The binder in this run covers a patch of helices and connecting loops on a YerC/YecD family TrpR-related protein from Lysobacter. The patch offers small hydrophobic side chains, a few charges and glycines with accessible backbone.

Target sequence: MKRRSDGVGEVQEDVLDTLASVIDCLRGPTEVRAFLEDLCTPAELESMTDRWRVVPLLAQGIPYREIHERTHVSVTTIGRVARTLERGAGGYGQALKRSRTVAAK

The starting binder is a nanobody: QVQLAESGGGLVQPGGSLRLSCSASGGSGPILNMGWYRQAPGKQRELVASIFGTRYGITNYADSVKGRFTISRDNVEKRVYLEMNNLKPEDTAVYYCNASDKYSRYWGQGTQVTVSS

Structure prediction before any mutation:
């Protein structure tokens, strides 16, 4: 019988894989958007969209201060996104490769 | 202060190949992104290829060079290469190495690539 993790904020692999499979079943950005809006609070959506907005700018080699000025995302968050892009699970890199437009507002 | 040193430019016939190399030195932290831009006379400087990080090596290529050019970073992460194959006259330009850390972008002095009969 498996025990829950003691770590705060940890996500068990089985549960995360299930959520990933559900997202993978959705058809097109309209369905994905609706699912995210049901799943997430407004604050969670803002945090996630902030992180994604930073990814293409980092990949272009834009320094953190300039990214901050363009996006108003904190330098701390930008640094975390950069570390994830470089050493994380590879998800950001894959999404960049497959997306058509990654301009930040 | 990051200093960039480029090499590998030259004169080559159409269909030929060149390998550009660039090393970065100095600076107080990791080099996050490295790449190559080019500028032909009378034109704006344009991206040729870039690579972010070393583990995944997230690359971006200009459409005009996809399939012909390959960017890579060696295991020491402070050196970047551009393998240029099947060169065409329109590839003639000054090629600039580019690097960025979290503070700034840095540029090399440029190396001339000329593709001509």
């Amino acid at each position: 019988m498996k025990r829950r993790s003691d770590g705060v904020g940890e996500v068990q692999e089985d549960v995360l894989d299930t959520l990933a499979s559900v997202i993978d079943c959705l058809r097109g950005p309209t369905e994905v958007r609706a699912f995210l809006e049901d799943l997430c609070t407004p604050a969670e959506l803002e945090s996630m969209t902030d992180r994604w907005r930073v990814v293409p700018l980092l990949a272009q080699g834009i320094p953190y201060r300039e990214i901050h000025e363009r996006t108003h995302v904190s330098v701390t968050t930008i640094g975390r996104v950069a570390r994830t892009l470089e050493r994380g699970a590879g998800g950001y890199g894959q999404a960049l490769k497959r997306s058509r437009t990654v301009a930040a507002k | 202060q990051v200093q960039l040193a480029e090499s590998g430019g030259g004169l080559v016939q159409p269909g030929g190949s060149l390998r550009l190399s660039c090393s970065a030195s100095g600076g107080s932290g990791p080099i996050l992104n490295m790449g190559w831009y080019r500028q032909a006379p009378g034109k704006q400087r344009e991206l040729v290829a870039s690579i972010f990080g070393t583990r995944y090596g997230i690359t971006n290529y200009a459409d005009s060079v996809k399939g012909r050019f390959t960017i890579s970073r060696d295991n020491v992460e402070k050196r970047v290469y551009l393998e240029m194959n099947n060169l065409k006259p329109e590839d003639t330009a000054v090629y600039y190495c580019n690097a960025s850390d979290k503070y700034s972008r840095y540029w090399g002095q440029g190396t001339q690539v000329t593709v001509s009969s």

Numbering runs sequentially along each chain, not by an antibody scheme. Every structure and binding change here is a model's prediction, not an observation.

At the start, the binder's CDR1 and CDR3 loops meet the target between A59 and Y64, while CDR2 covers target L58, A59 and much of the stretch from L85 to G93. Each step makes two mutations in the best design so far and is judged against that design. Mutated positions always belong to the binder.

Step 1 makes F52→K and I58→P in CDR2. F52 rests on target L58, A59, L85 and E86, and I58 on target L85 and G93. Does the pair help or hurt?

Prediction: It hurts badly, and no reliable binding pose emerges. Lysine probably suits this greasy spot poorly, and proline may distort the backbone.

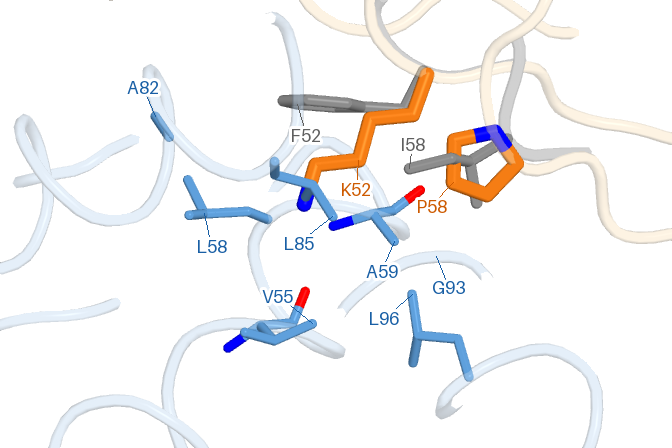
F52→K and I58→P overlaid on the earlier pose near target L58, A59 and L85, with old side chains gray, new ones orange and target residues blue. The close-ups each come from a single predicted structure, whose polar contacts are dashed; a bond that most other predictions lack is treated as absent in the text.

Step 2 makes G53→N in CDR2 and S100→R in CDR3. G53 grazes target E86, while S100 sits against target G61 and hydrogen-bonds to its backbone. True or false: predicted binding weakens?

Prediction: True, and by a lot. The model cannot place the binder with confidence, perhaps because both positions have little room.

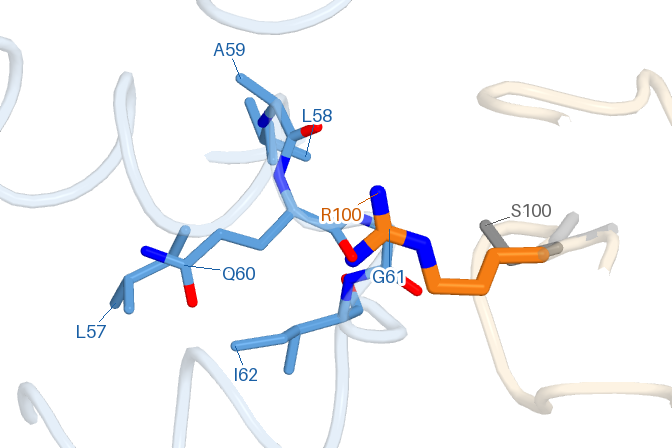
S100→R overlaid on the earlier pose near target Q60, G61 and I62.

Step 3 makes F52→Y and K102→E. F52 lies on the patch around target L58 and L85, and K102 in CDR3 leans on target Y64, with a hydrogen bond between their backbones. Is this variant expected to bind less well?

Prediction: No, it binds better, and both mutations carry forward. Y52 keeps the hydrophobic contacts and adds a hydrogen bond to the backbone of target A82, while E102 holds target Y64 as before. Binder T54 also gains hydrogen bonds to target E86. A better-seated CDR2 may be the reason, though neither mutation is tested alone.

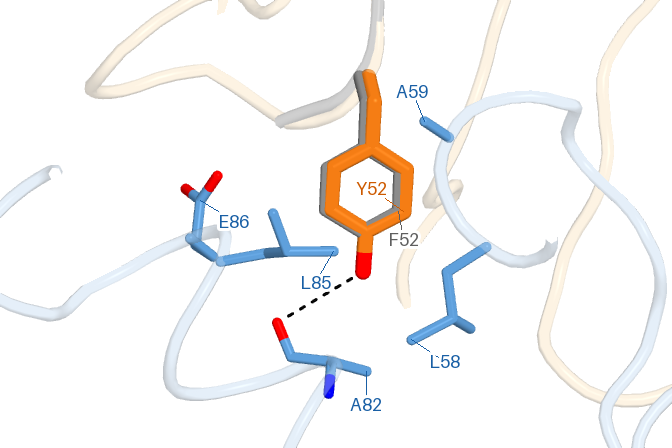
F52→Y beside target L58, A59, A82, L85 and E86.

Step 4 makes D101→E and Y103→Q, at CDR3 positions that only brush target P63. Does the variant gain or lose predicted affinity?

Prediction: It loses a great deal. The new side chains make only glancing contacts, while binder L32 leaves target Y64 and binder Y52 loses its bond to target A82. The original pair may help shape the loop.

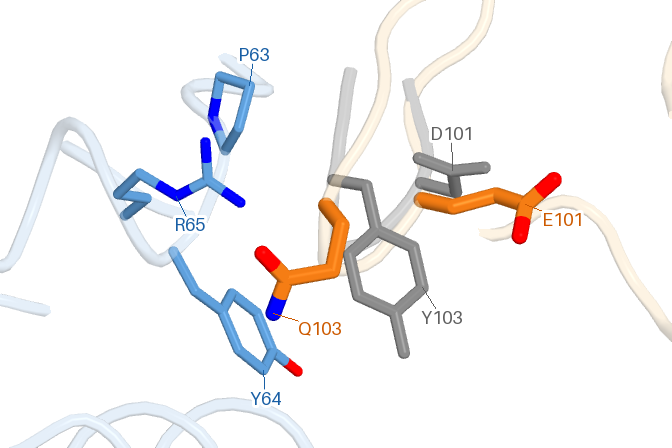
Y103→Q and D101→E near target P63, Y64 and R65.

Step 5 makes N33→H and I58→Y. N33 in CDR1 hydrogen-bonds to the backbone of target A59 and touches target G61, while I58 covers target L85 and G93. Will the modelled grip loosen?

Prediction: Yes, it loosens. H33 lies on target Q60 and G61 without the A59 bond. Y58 gains a bond to the backbone of target L85, but binder Y52 loses its own to target A82. The trade appears to be a poor one.

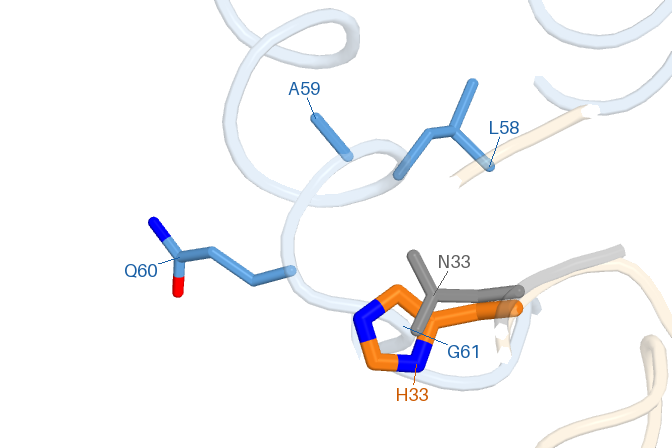
N33→H beside target A59, Q60 and G61.

Step 6 pairs G53→N, at the glycine skirting target E86, with E102→W, at the residue holding target Y64. Help or harm?

Prediction: Severe harm, with no trustworthy pose. G53→N is shared with step 2, which makes it a suspect, though the bulky tryptophan could contribute.

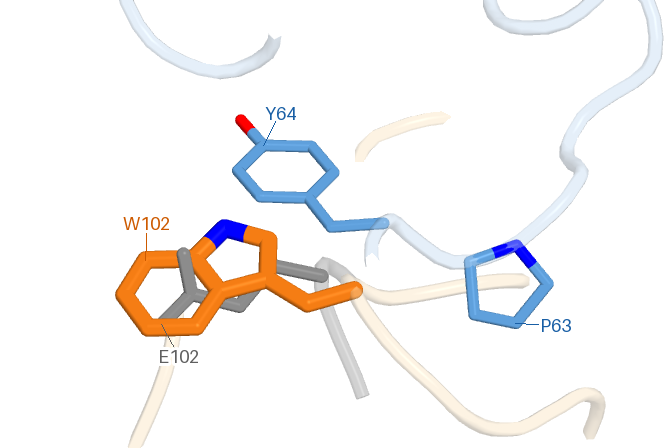
E102→W overlaid on the earlier pose near target P63 and Y64.

Step 7 makes Y56→I and I58→M in CDR2. Y56 lies across target E86, G88, A89 and G90, hydrogen-bonding to the backbone of both glycines, and I58 meets target L85 and G93. True or false: the model expects a weaker binder?

Prediction: True, far weaker, and the pose becomes uncertain. Isoleucine has neither a flat ring nor a hydroxyl, so it is probably a poor match for this glycine-rich turn.

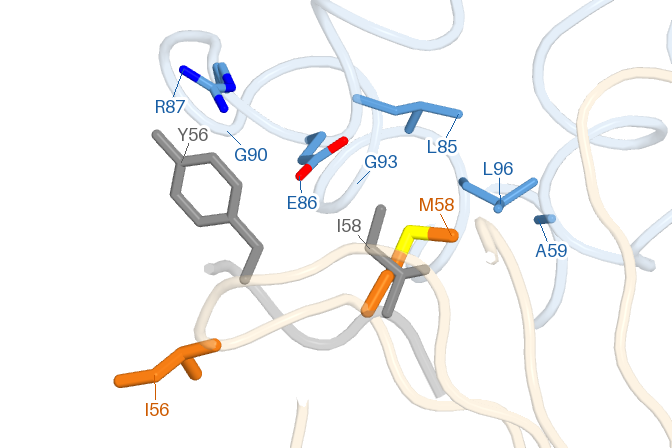
Y56→I and I58→M near target L85, E86, G90 and G93.

Step 8 makes Y52→E and Y56→F. The first tyrosine covers target L58, A59 and L85, and the second follows the turn from target G88 to G90. Does the model have this variant binding less well?

Prediction: Yes, much less well, with no dependable pose. Glutamate brings charge to a hydrophobic spot, and phenylalanine lacks the hydroxyl. Either could be responsible.

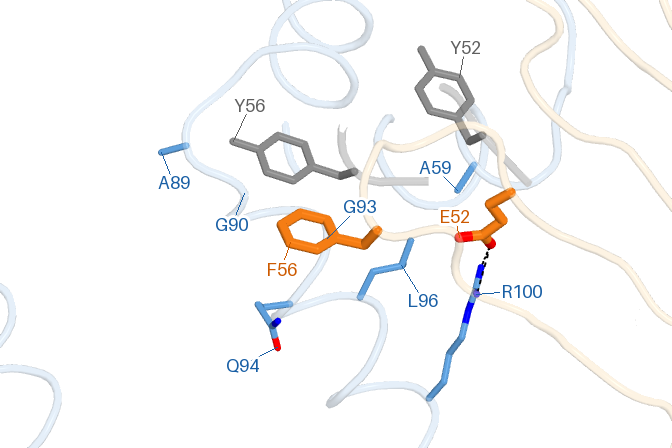
Y56→F and Y52→E near target A59, A89, G90 and G93.

Step 9 makes R55→K and I58→Q. R55 in CDR2 touches target E86 and R87 and hydrogen-bonds to the backbone of target R87 and G88. I58 sits on target L85 and G93. Does computed affinity rise or fall?

Prediction: It falls steeply, and no convincing complex forms. Lysine keeps the charge but may not reproduce arginine's spread of hydrogen bonds, and glutamine makes a nonpolar contact polar.

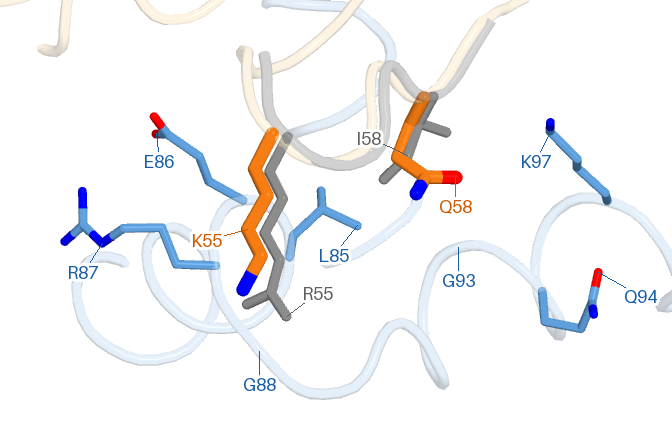
R55→K and I58→Q near target L85, R87, G88 and G93.

Step 10 makes T54→N and Y103→D. T54 in CDR2 bonds to target E86 through both backbone and side chain, while Y103 just reaches target P63. Will the target be held less tightly in the model?

Prediction: Yes, far less tightly. N54 keeps the backbone bond but loses the side-chain one, and binder Y52 and R105 lose bonds to target A82 and G61, respectively. As in step 4, removing Y103 may unsettle CDR3.

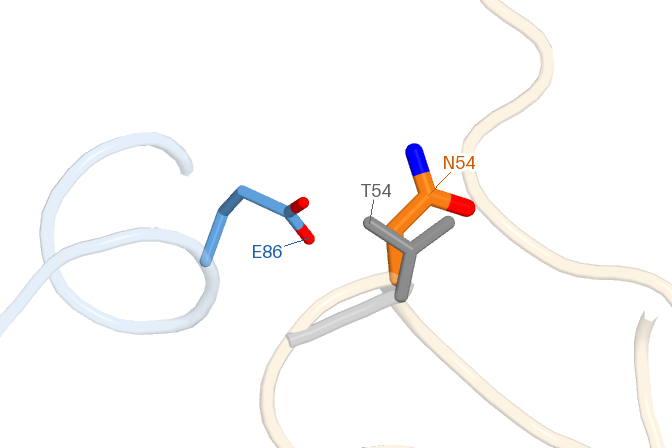
T54→N beside target E86.

Step 11 makes L32→Y and Y56→I. L32 in CDR1 rests on target Y64, and Y56 on the target's glycine-rich turn. Do these mutations help or hurt?

Prediction: They hurt greatly, leaving the binder without a clear pose. The echo of step 7 points toward Y56→I, although L32→Y is not cleared.

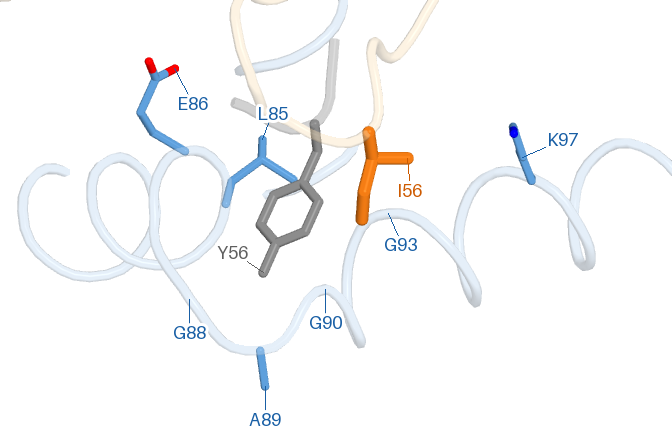
Y56→I near target E86, G88, A89 and G90.

Step 12 makes P30→R and N33→Y in CDR1. P30 has no lasting contact with the target, and N33 bonds to the backbone of target A59. True or false: computed binding gets weaker?

Prediction: False, it gets stronger, and both mutations are kept. R30 forms a salt bridge with target E86, despite the like charge of target R87 nearby. Y33 gives up the hydrogen bond and spreads over target A59, Q60 and G61. These gains seem to outweigh losses elsewhere, including binder L32's contact with target Y64 and binder Y52's bond to target A82.

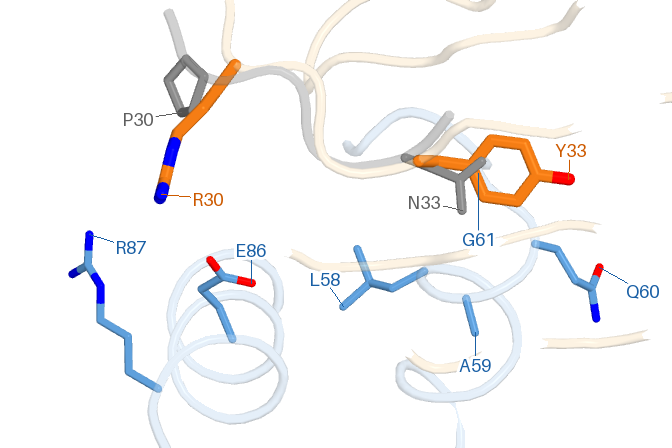
N33→Y and P30→R near target A59, Q60, G61, E86 and R87.

Step 13 makes Y52→F and G53→K. Y52 covers target L58, A59 and L85, and G53 lightly touches target E86. Is the variant predicted to bind less well?

Prediction: Yes, less well. F52 keeps the same contacts and K53 forms a salt bridge with target E86, but binder T54 loses both bonds to that glutamate, and binder R55 loses one to target R87. The new charge pair seems to displace a more useful network.

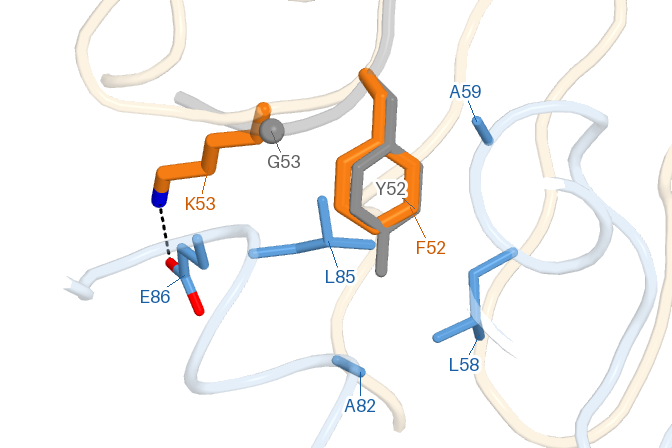
Y52→F and G53→K near target L58, A59, L85 and E86.

Step 14 makes G53→Y and Y103→F, where the existing residues skim target E86 and P63, respectively. Is predicted affinity gained or lost?

Prediction: Much is lost, and the model settles on no credible pose. Y103→F is chemically mild, so a large ring replacing glycine is the likelier cause.

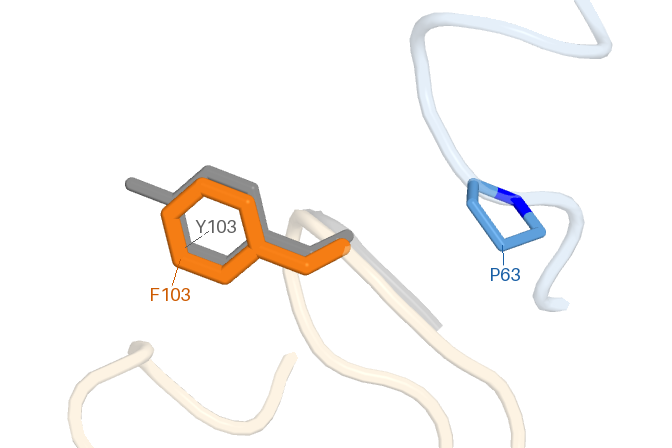
Y103→F overlaid on the earlier pose near target P63.

Step 15 makes I58→T and E102→D. I58 now rests on target G93, and E102 holds target Y64. Should we expect looser binding?

Prediction: Yes, much looser. D102 keeps the Y64 contacts, but T58 only grazes target L85, G93 and L96, and binder Y56 loses its bond to target G90. Thinner packing may loosen this part of CDR2.

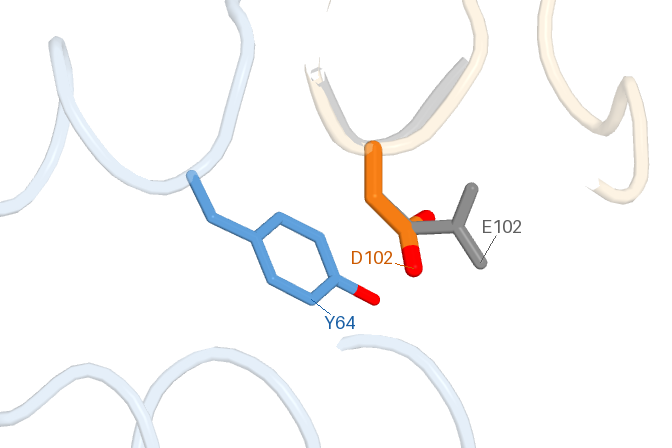
E102→D beside target Y64.

Step 16 makes Y33→R and D101→I. Y33 covers target A59, Q60 and G61, while D101 brushes target P63. Does the pair help or hurt?

Prediction: It hurts heavily, and no firm pose is found. Arginine may fit that surface less well than tyrosine, or CDR3 may need its aspartate.

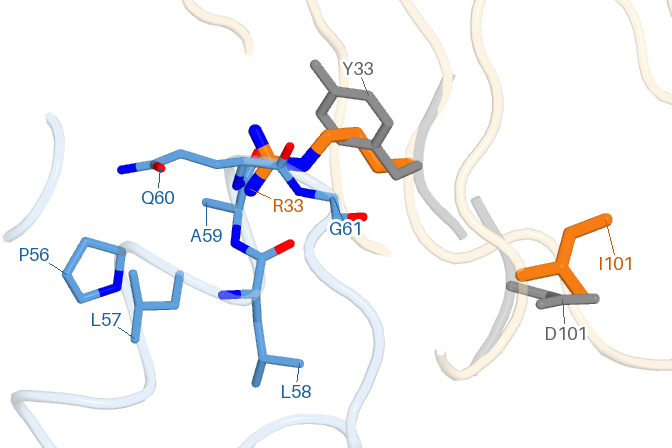
Y33→R and D101→I overlaid on the earlier pose near target A59, Q60 and G61.

Step 17 makes R30→E and T54→R. Both existing residues engage target E86, R30 by a salt bridge and T54 by hydrogen bonds and packing. True or false: modelled binding weakens?

Prediction: False; it barely shifts, and the best design so far stays. E30 only grazes target R87, R54 keeps just the backbone bond to target E86, and binder Y56 gains contact with that glutamate. The contacts do not fully explain the tie, but the salt bridge appears dispensable in this pairing.

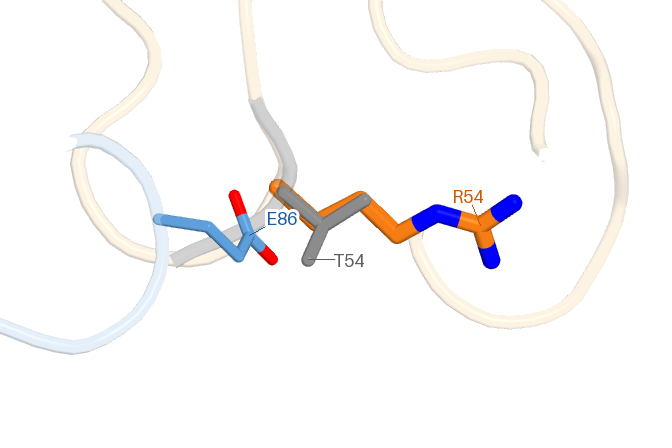
T54→R beside target E86.

The best design overall comes from step 12 and carries P30→R, N33→Y, F52→Y and K102→E. Its predicted binding is far better than the starting nanobody's, with moderate confidence in the interface.

Final sequence: QVQLAESGGGLVQPGGSLRLSCSASGGSGRILYMGWYRQAPGKQRELVASIYGTRYGITNYADSVKGRFTISRDNVEKRVYLEMNNLKPEDTAVYYCNASDEYSRYWGQGTQVTVSS

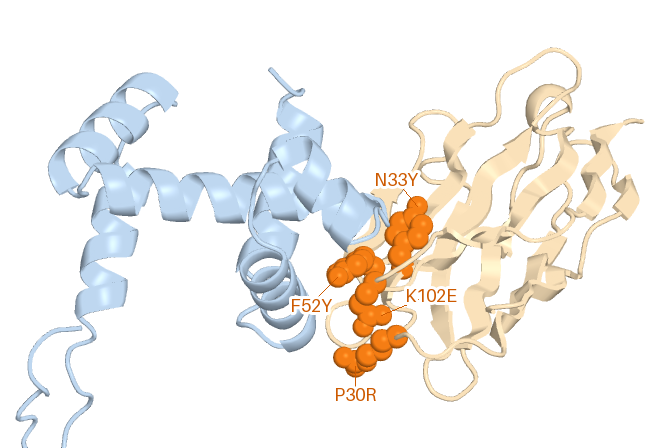
The whole final complex, with the target pale blue, the binder pale orange and side chains that differ from the start as orange spheres.

What does this target want from a binder? The predictions favor aromatic rings on its shallow surfaces: binder position 52 over target L58, A59 and L85, binder Y33 over target A59 to G61, and binder Y56 along target G88 to G90. They also favor hydrogen bonds to the target's backbone, from binder R55, Y56, S100 and R105 and from the main chain of binder position 102. At target E86, the backbone bond from binder position 54 may matter more than any one salt bridge.

The predictions favor leaving binder G53 small, I58 hydrophobic and branched, and D101 and Y103 in place, since every variant altering them does worse. They argue against charge at binder position 52 and against new contacts bought at the cost of existing hydrogen-bond networks in CDR2. Because all mutations come in pairs, each of these preferences remains an inference.